A minibinder for a ribosomal protein bS18 acetyltransferase

The surface our binder covers is a stretch of strands and loops, with nonpolar and aromatic side chains set among charged ones. It belongs to the [ribosomal protein bS18]-alanine N-acetyltransferase of the pseudomallei group. The binder has 64 residues, and it meets this surface with two helices and a C-terminal tail.

Here is the target sequence: MTDRYLAPMTDADLDEVVEIERAAYEFPWSRGNFEDSLRNGYFGVCMRHVTGVLVGYCVLMPVVDEMHLLNLCVAPVAQRSGVGLALLREAVRIARAERLDGVLLEVRPSNPRAIRLYERFGFVSVGRRRNYYPAKHRSREDAIVMRLALTKEGGAHGMD

And here is the starting binder: MTKEEILALYERFLVRAGKELEEALSNSSSEKNKKRYIKEYEEHVAKTYGYYLNAIKHAGRVYQ

Predicted complex (target, then binder):
Amino acid sequence: MTDRYLAPMTDADLDEVVEIERAAYEFPWSRGNFEDSLRNGYFGVCMRHVTGVLVGYCVLMPVVDEMHLLNLCVAPVAQRSGVGLALLREAVRIARAERLDGVLLEVRPSNPRAIRLYERFGFVSVGRRRNYYPAKHRSREDAIVMRLALTKEGGAHGMD
Amino acid sequence: MTKEEILALYERFLVRAGKELEEALSNSSSEKNKKRYIKEYEEHVAKTYGYYLNAIKHAGRVYQ
């Protein structure tokens, strides 16, 4: 991945982040959600092509001794190019630097691509939140809760 | 995460961190190292408490 780089997310990135967010999600975060995340000291990460094009981002919140992956998004043009995997590797690096014990996330059962990415990375399902997500027609969708345990022997289980 | 889940994580963390400190102290004969272990423990607990407070403030939010 010599044609891409990671950088901390800052306010200067948010126009581009919000554009991708609105294109990627039926129920996107607002600009304010990203601004609040940065203001609250959460970890924002951007991935860019060396030409400057934003290809993905994520937002991470420490919760006691767990890192909660709040948002992970890959720009449509960069899908299936390893950006999601690289963002997950960076999330693990940050969680380890913060001496956290695991990474937690929620994911829609209706999002099999994300579930496969997380499973291949080493996440396992640990629970379910009933009616967690908004869905069409005034309905709700459950969330699958997934966790990656961090060990002293390296990054994510099974990745090394 | 709910407030109940966040509190449970914090209670578990305190038990684990306390046990780790007790083990480090019992395995050391160096007073310099014991003082360092206590300081590291205090710093770790203080940082983690900050994460706990912030998480409680935003408990119950729905994320992506």
């Amino acid at each position: 991945m010599t044609d891409r780089y990671l950088a901390p997310m800052t306010d200067a990135d948010l126009d581009e982040v919000v554009e991708i967010e609105r294109a990627a999600y039926e129920f996107p975060w607002s600009r304010g959600n990203f601004e609040d995340s940065l203001r609250n000291g959460y970890f924002g990460v951007c991935m860019r092509h060396v030409t400057g094009v934003l290809v993905g981002y994520c937002v991470l919140m420490p919760v006691v001794d767990e890192m909660h992956l709040l948002n992970l998004c890959v720009a449509p043009v960069a899908q299936r190019s390893g950006v999601g995997l690289a963002l997950l590797r960076e999330a693990v690096r940050i969680a380890r630097a913060e001496r956290l014990d695991g990474v937690l996330l929620e994911v829609r059962p209706s999002n099999p691509r994300a579930i496969r990415l997380y499973e291949r990375f080493g996440f396992v399902s640990v629970g379910r939140r009933r009616n967690y997500y908004p869905a069409k027609h005034r309905s709700r969708e459950d969330a699958i809760v997934m966790r990656l345990a961090l060990t002293k022997e390296g990054g994510a289980h099974g990745m090394d | 995460m709910t407030k109940e889940e966040i509190l449970a994580l914090y209670e578990r963390f305190l038990v684990r961190a306390g046990k780790e400190l007790e083990e480090a102290l019992s395995n050391s004969s160096s007073e310099k190292n014991k003082k360092r272990y206590i300081k590291e423990y205090e710093e770790h607990v203080a940082k983690t408490y900050g994460y706990y407070l912030n998480a409680i403030k935003h408990a119950g939010r729905v994320y992506q």

All the structures and binding effects we discuss are computed, and none is measured. Each change is made on the working design, the best one so far, and is compared with it.

Design 1. Now, when it comes to Y63A, predicted binding to the target gets better. In the binder's tail, Tyr63 lies against the target's Trp29, Met61, His68 and Leu70. Alanine keeps only Leu70 and a backbone hydrogen bond to target Tyr132. Nearby, binder Arg61 gains a hydrogen bond to the backbone of target Asn33, while binder Gln64 loses one to target Tyr133. The contacts alone don't explain the gain, though a small side chain may let the tail settle more comfortably. This becomes the working design.

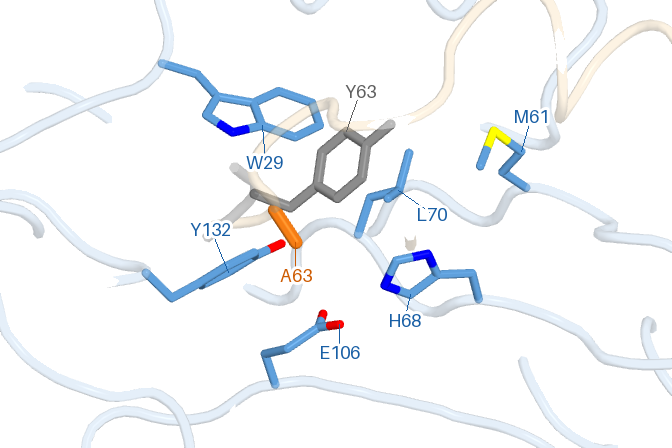
Y63A, with the old side chain in gray, the new one in orange, and target residues including Trp29, Met61, His68 and Leu70 in blue. Throughout, dashed lines are the polar contacts of just the one model drawn; the text counts only contacts that most of the models share.

Design 2. Here V62I is examined. Modelled binding is essentially unaffected by it. Val62, in the binder's tail, rests on target Tyr132, and isoleucine does the same. The extra carbon seems to add nothing useful, so we keep valine.

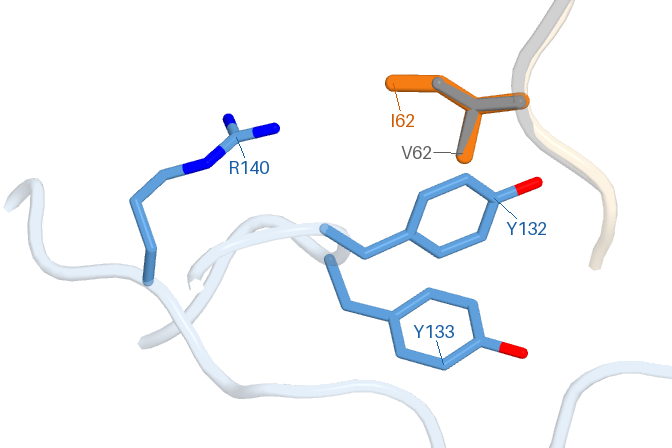
V62I beside target Tyr132, Tyr133 and Arg140.

Design 3. In the A55D variant, predicted recognition of the target is far poorer. Ala55, in the binder's second helix, sits against target Val63. Aspartate holds that contact and adds a hydrogen bond to the backbone of target Val64, but binder Ile6 comes off Val63 and binder His58 loses its bond to target Asn40. Binder Arg12 gains salt bridges to target Asp65 and Glu66, while nearing the like charge of target Arg147. A larger, charged group probably fits badly in this close, nonpolar spot.

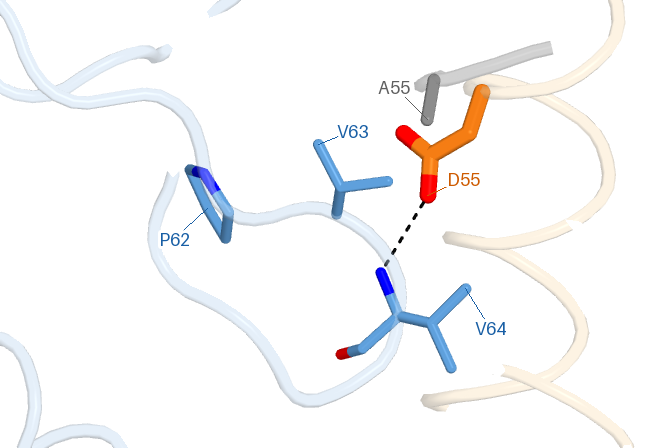
A55D with target Pro62, Val63 and Val64.

Design 4. It is through A55F that the binder is next modified, and its predicted affinity falls sharply. Where alanine meets target Val63, we have no new contacts to read, because the complex cannot be modelled reliably. Phenylalanine and aspartate differ in chemistry, yet both are larger than alanine, which suggests that space is tight. Ala55 stays.

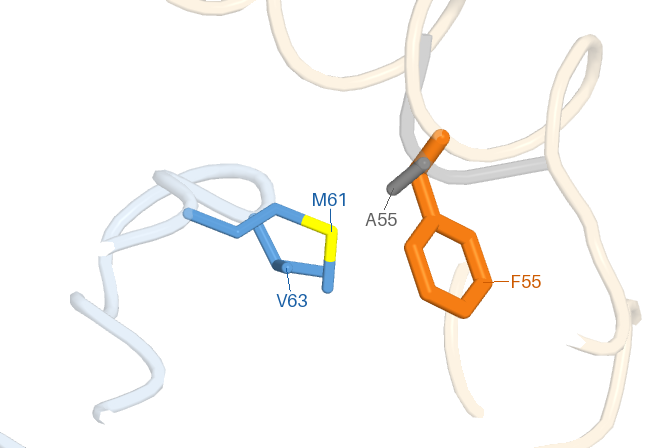
A55F near target Met61 and Val63.

Design 5. When it comes to E5L, computed binding gets worse. Glu5, in the binder's first helix, forms a salt bridge with target Arg129, whereas leucine finds no lasting partner. Binder Ile6 and Leu9 also slip off target Val63 and Glu66, respectively, and a new bridge from binder Glu20 to target Lys152 does not make up for it. The original charge pair may help position this helix, and we retain it.

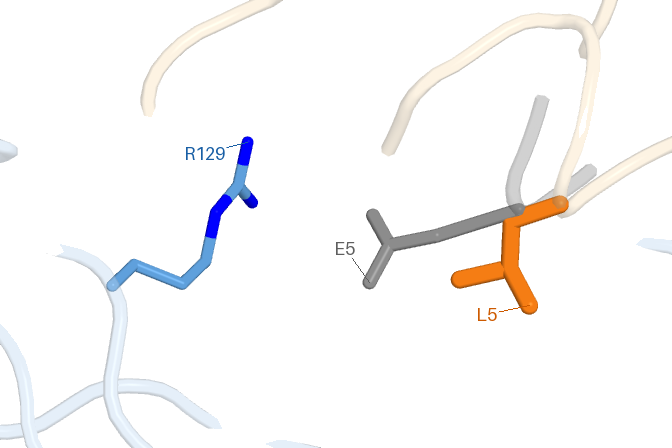
E5L and target Arg129.

Design 6. Here we examine Q64F. Predicted binding is greatly diminished by it. Gln64, the binder's last residue, lies against the target's Tyr25, Trp29 and Asn71. It hydrogen-bonds to target Glu21 and the backbone of Phe27, and pairs backbone to backbone with Leu70. Phenylalanine keeps only packing, on Trp29 and Leu70, and the preceding tail residues lose or swap partners. A ring cannot bond as an amide does, which probably unseats the tail.

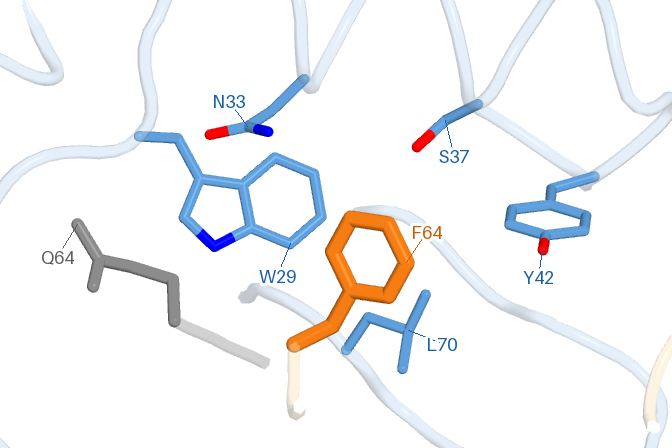
Q64F, with the old binder laid onto the new pose, near target Trp29, Tyr42 and Leu70.

Design 7. In the A63K variant, modelled recognition is much poorer. Binder Ala63 has its contact with target Leu70 and its backbone bond to Tyr132, but lysine only grazes Tyr132. Binder Val62 leaves that tyrosine, and binder Gln64 loses its bonds to the backbones of target Phe27 and Leu70. A long, charged side chain seems to displace its neighbours as well as itself. We stay with alanine.

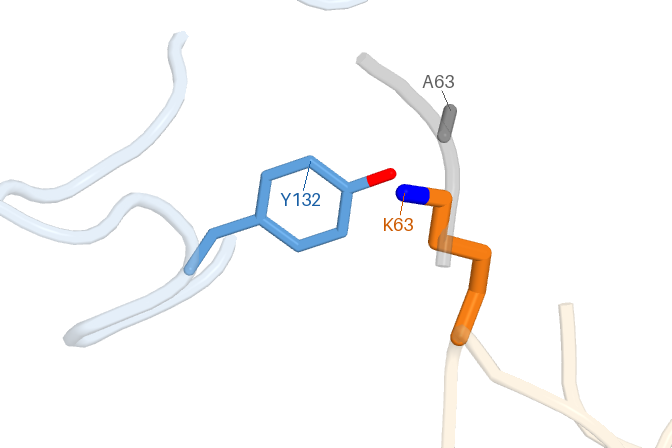
A63K, with the old binder superimposed on the new pose, beside target Tyr132.

Design 8. With Q64Y as the change, predicted affinity falls a long way. Of the glutamine's network, tyrosine retains only the contact with target Trp29. Binder Arg61, Val62 and Ala63 lose their holds on target Asn33, Tyr132 and Leu70, respectively. Adding a hydroxyl to the ring apparently cannot replace the shape and bonding of the amide.

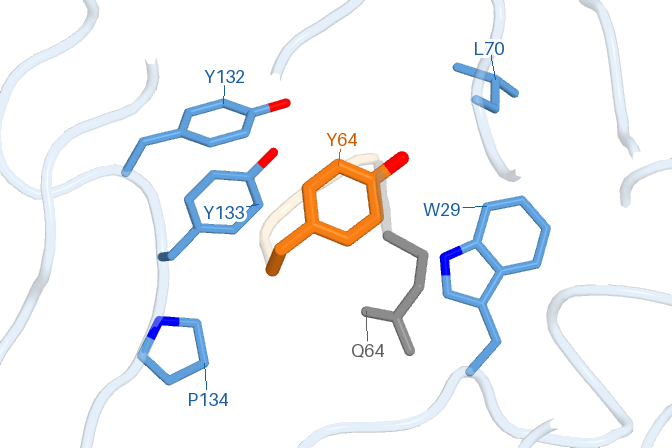
Q64Y, with the old binder overlaid on the new pose, among target Trp29, Leu70, Tyr132 and Tyr133.

Design 9. Now, when it comes to A63V, predicted binding gets worse. Valine makes no persistent contact, giving up alanine's packing on target Leu70 and its backbone bond to Tyr132. Binder Arg61 also lets go of target Asn33, although binder Glu20 pairs with target Lys152. Alanine now outperforms tyrosine, lysine and valine here, so the tail probably sits best with very little side chain at this position.

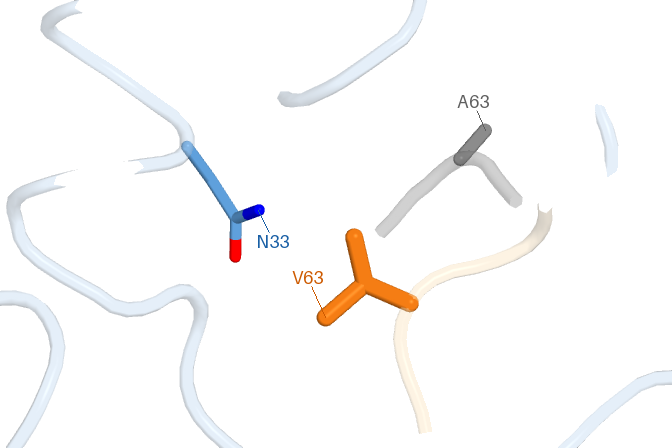
A63V, with the old binder laid onto the new pose, and target Asn33.

Design 10. Here N54P is examined, and computed binding is severely diminished. Asn54, in the binder's second helix, hydrogen-bonds to the backbone of target Asn40. With proline, no trustworthy bound structure emerges. Proline lacks both the side-chain amide and the backbone hydrogen that a helix needs, so the cost may lie in the fold as well as the contact.

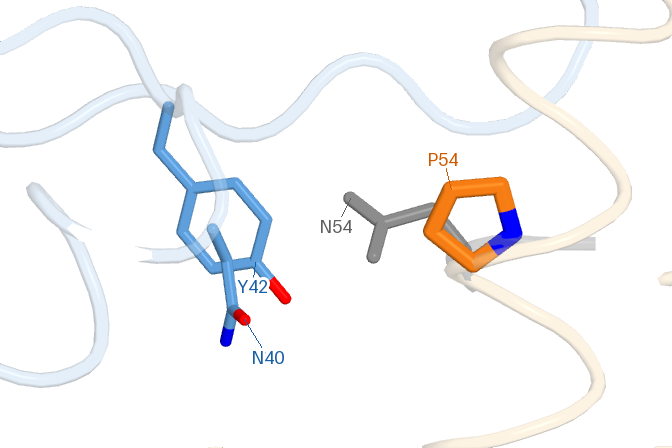
N54P near target Asn40 and Tyr42.

Design 11. In the V62P variant, predicted recognition is intact. Proline lies against target Tyr132 just as valine does. This time we are in a loop of the binder, with no helix to break, and a modest nonpolar side chain seems to be enough. With no clear gain, valine remains.

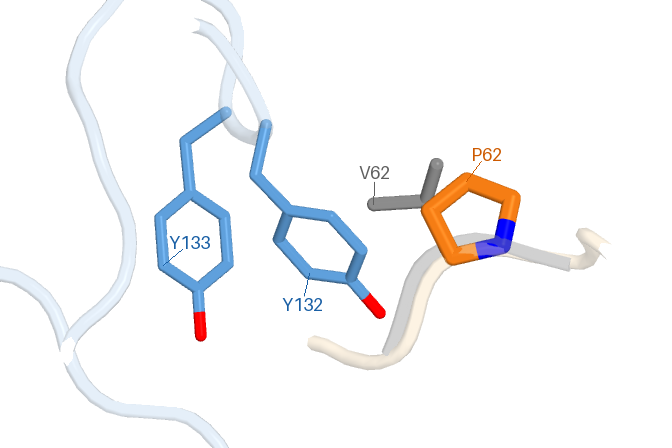
V62P beside target Tyr132 and Tyr133.

Design 12. It is through Y51V that we now modify the binder, and its expected affinity falls. Tyr51, in the second helix, rests on target Pro62 and hydrogen-bonds to target Glu98. Valine touches the target's Pro62, Val63 and Val64, but cannot make that bond. The wider nonpolar contact seems a poor exchange for tyrosine's reach and hydroxyl.

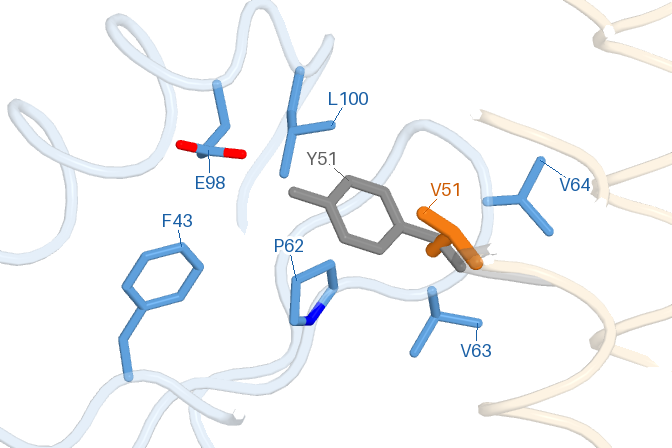
Y51V with target Pro62, Val63, Val64 and Glu98.

Design 13. When it comes to R61V, modelled binding gets better. In the binder's tail, Arg61 lies on target Trp29 and hydrogen-bonds to target Ser37 and the backbone of Asn33. Valine merely brushes target Leu70 and Tyr132. New contacts appear elsewhere: binder Met1 with target His68, binder Asn33 with target Asp160, and binder Tyr37 with target His157. Valine's own contacts don't account for the improvement, so perhaps removing the long arginine lets the whole binder settle differently. We carry R61V forward with Y63A as the working design.

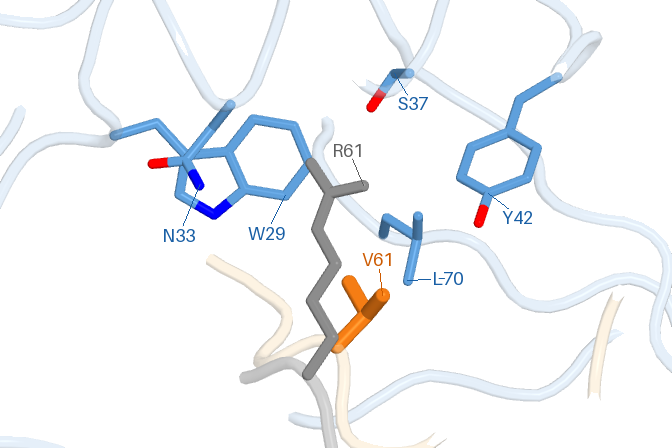
R61V near target Trp29, Asn33, Ser37 and Leu70.

Design 14. Here we look at Y51W. Predicted binding is diminished by it. Binder Tyr51 now contacts the target's Pro62, Val64 and Leu100, and still bonds to Glu98. Tryptophan keeps Pro62 and reaches Phe43, but gives up the rest. Binder Met1 and Lys47 also lose packing on target His68 and Glu98, respectively. Both the smaller and the larger replacement lose the bond to Glu98, which suggests that it matters.

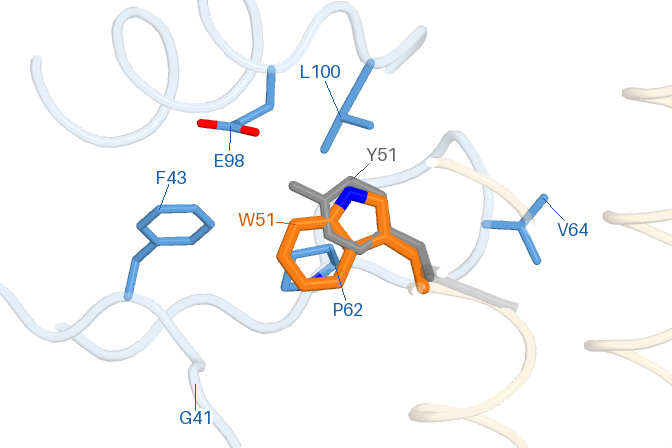
Y51W among target Phe43, Pro62, Val64, Glu98 and Leu100.

Design 15. In the R16G variant, computed recognition is about the same. Arg16, in the binder's first helix, forms salt bridges with target Asp65 and Asp101. Glycine has no steady contact, and the only gain is binder Tyr37 touching target Gly158. These bridges may be worth little, as often happens when water competes for the charges. The working design keeps arginine.

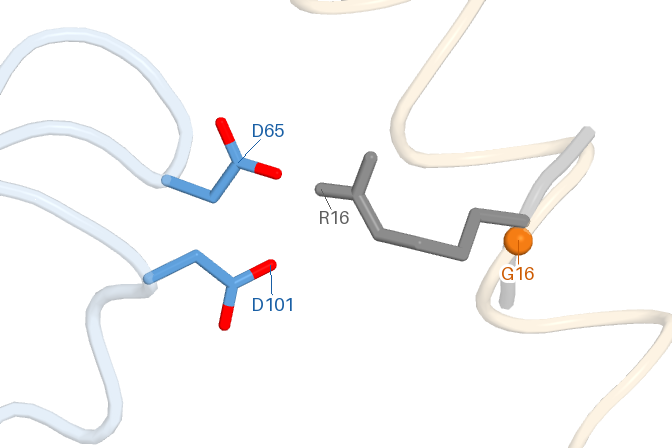
R16G with target Asp65 and Asp101.

Design 16. With I6A, the binder's predicted affinity falls steeply. Ile6, in the first helix, presses against target Val63, while alanine scarcely reaches Val63 or Val64. Binder Met1 loses target His68 and Leu104, and binder Leu9 loses target Glu66. New packing by binder Tyr51 and Asn54 does not compensate. Isoleucine's bulk probably seats this end of the helix.

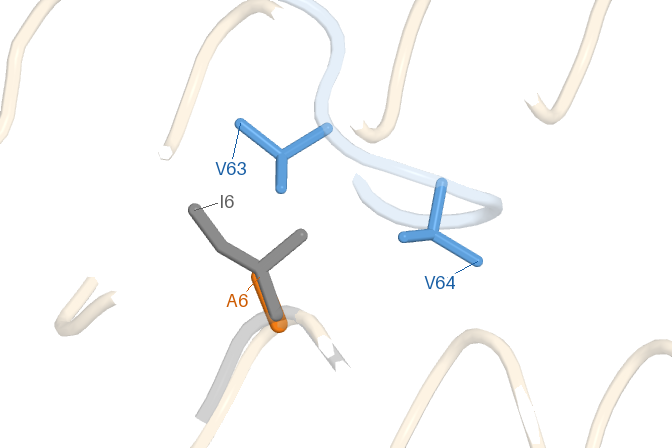
I6A beside target Val63 and Val64.

Design 17. Now, when it comes to Q64I, predicted binding gets far worse. Binder Gln64 lies among the target's Tyr25, Trp29 and Asn71, bonded to the backbones of Phe27 and Leu70. Isoleucine leaves all of this and makes only a faint contact with target Arg140. Binder Met1 also loses target His68 and Leu104, and binder Asn33 loses target Asp160. Like the aromatic replacements, it lacks the amide that seems to hold the tail in place.

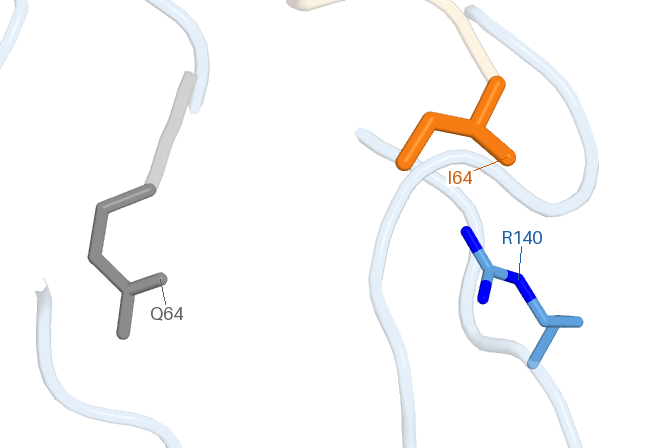
Q64I, with the old binder superimposed on the new pose, near target Arg140.

The best design overall is therefore Design 13, carrying Y63A and R61V. It is predicted to bind far better than the starting binder, and its interface is modelled with confidence.

Here is its sequence: MTKEEILALYERFLVRAGKELEEALSNSSSEKNKKRYIKEYEEHVAKTYGYYLNAIKHAGVVAQ

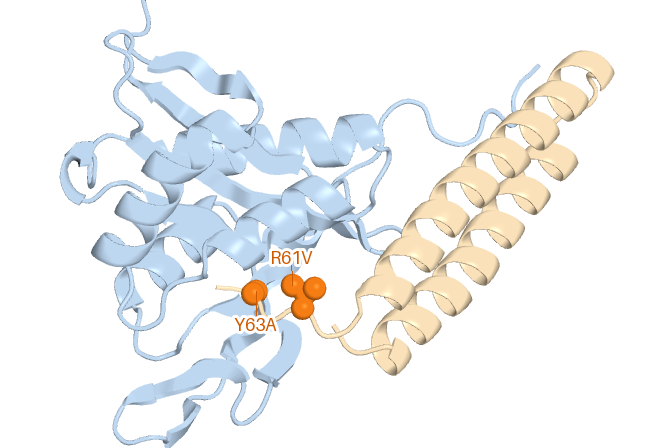
The whole final complex, with the target in pale blue, the binder in pale orange, and the side chains that differ from the start as orange spheres.

So what does this target want? Around its Pro62, Val63 and Val64, the predictions favor a close nonpolar fit, with a substantial side chain at binder Ile6 and a small one at Ala55. They favor Tyr51 reaching target Glu98, Glu5 facing target Arg129, and Asn54 beside target Asn40. The salt bridges of binder Arg16 appear dispensable.

In the binder's tail, they favor Gln64, whose amide suits the site by target Tyr25, Phe27 and Trp29. Leading up to it, they prefer valine to arginine at 61, accept valine, isoleucine or proline at 62 against target Tyr132, and favor alanine at 63. They argue against enlarging positions 55 or 63, shrinking Ile6, putting proline at 54, and trading Gln64 for an aromatic or branched nonpolar side chain.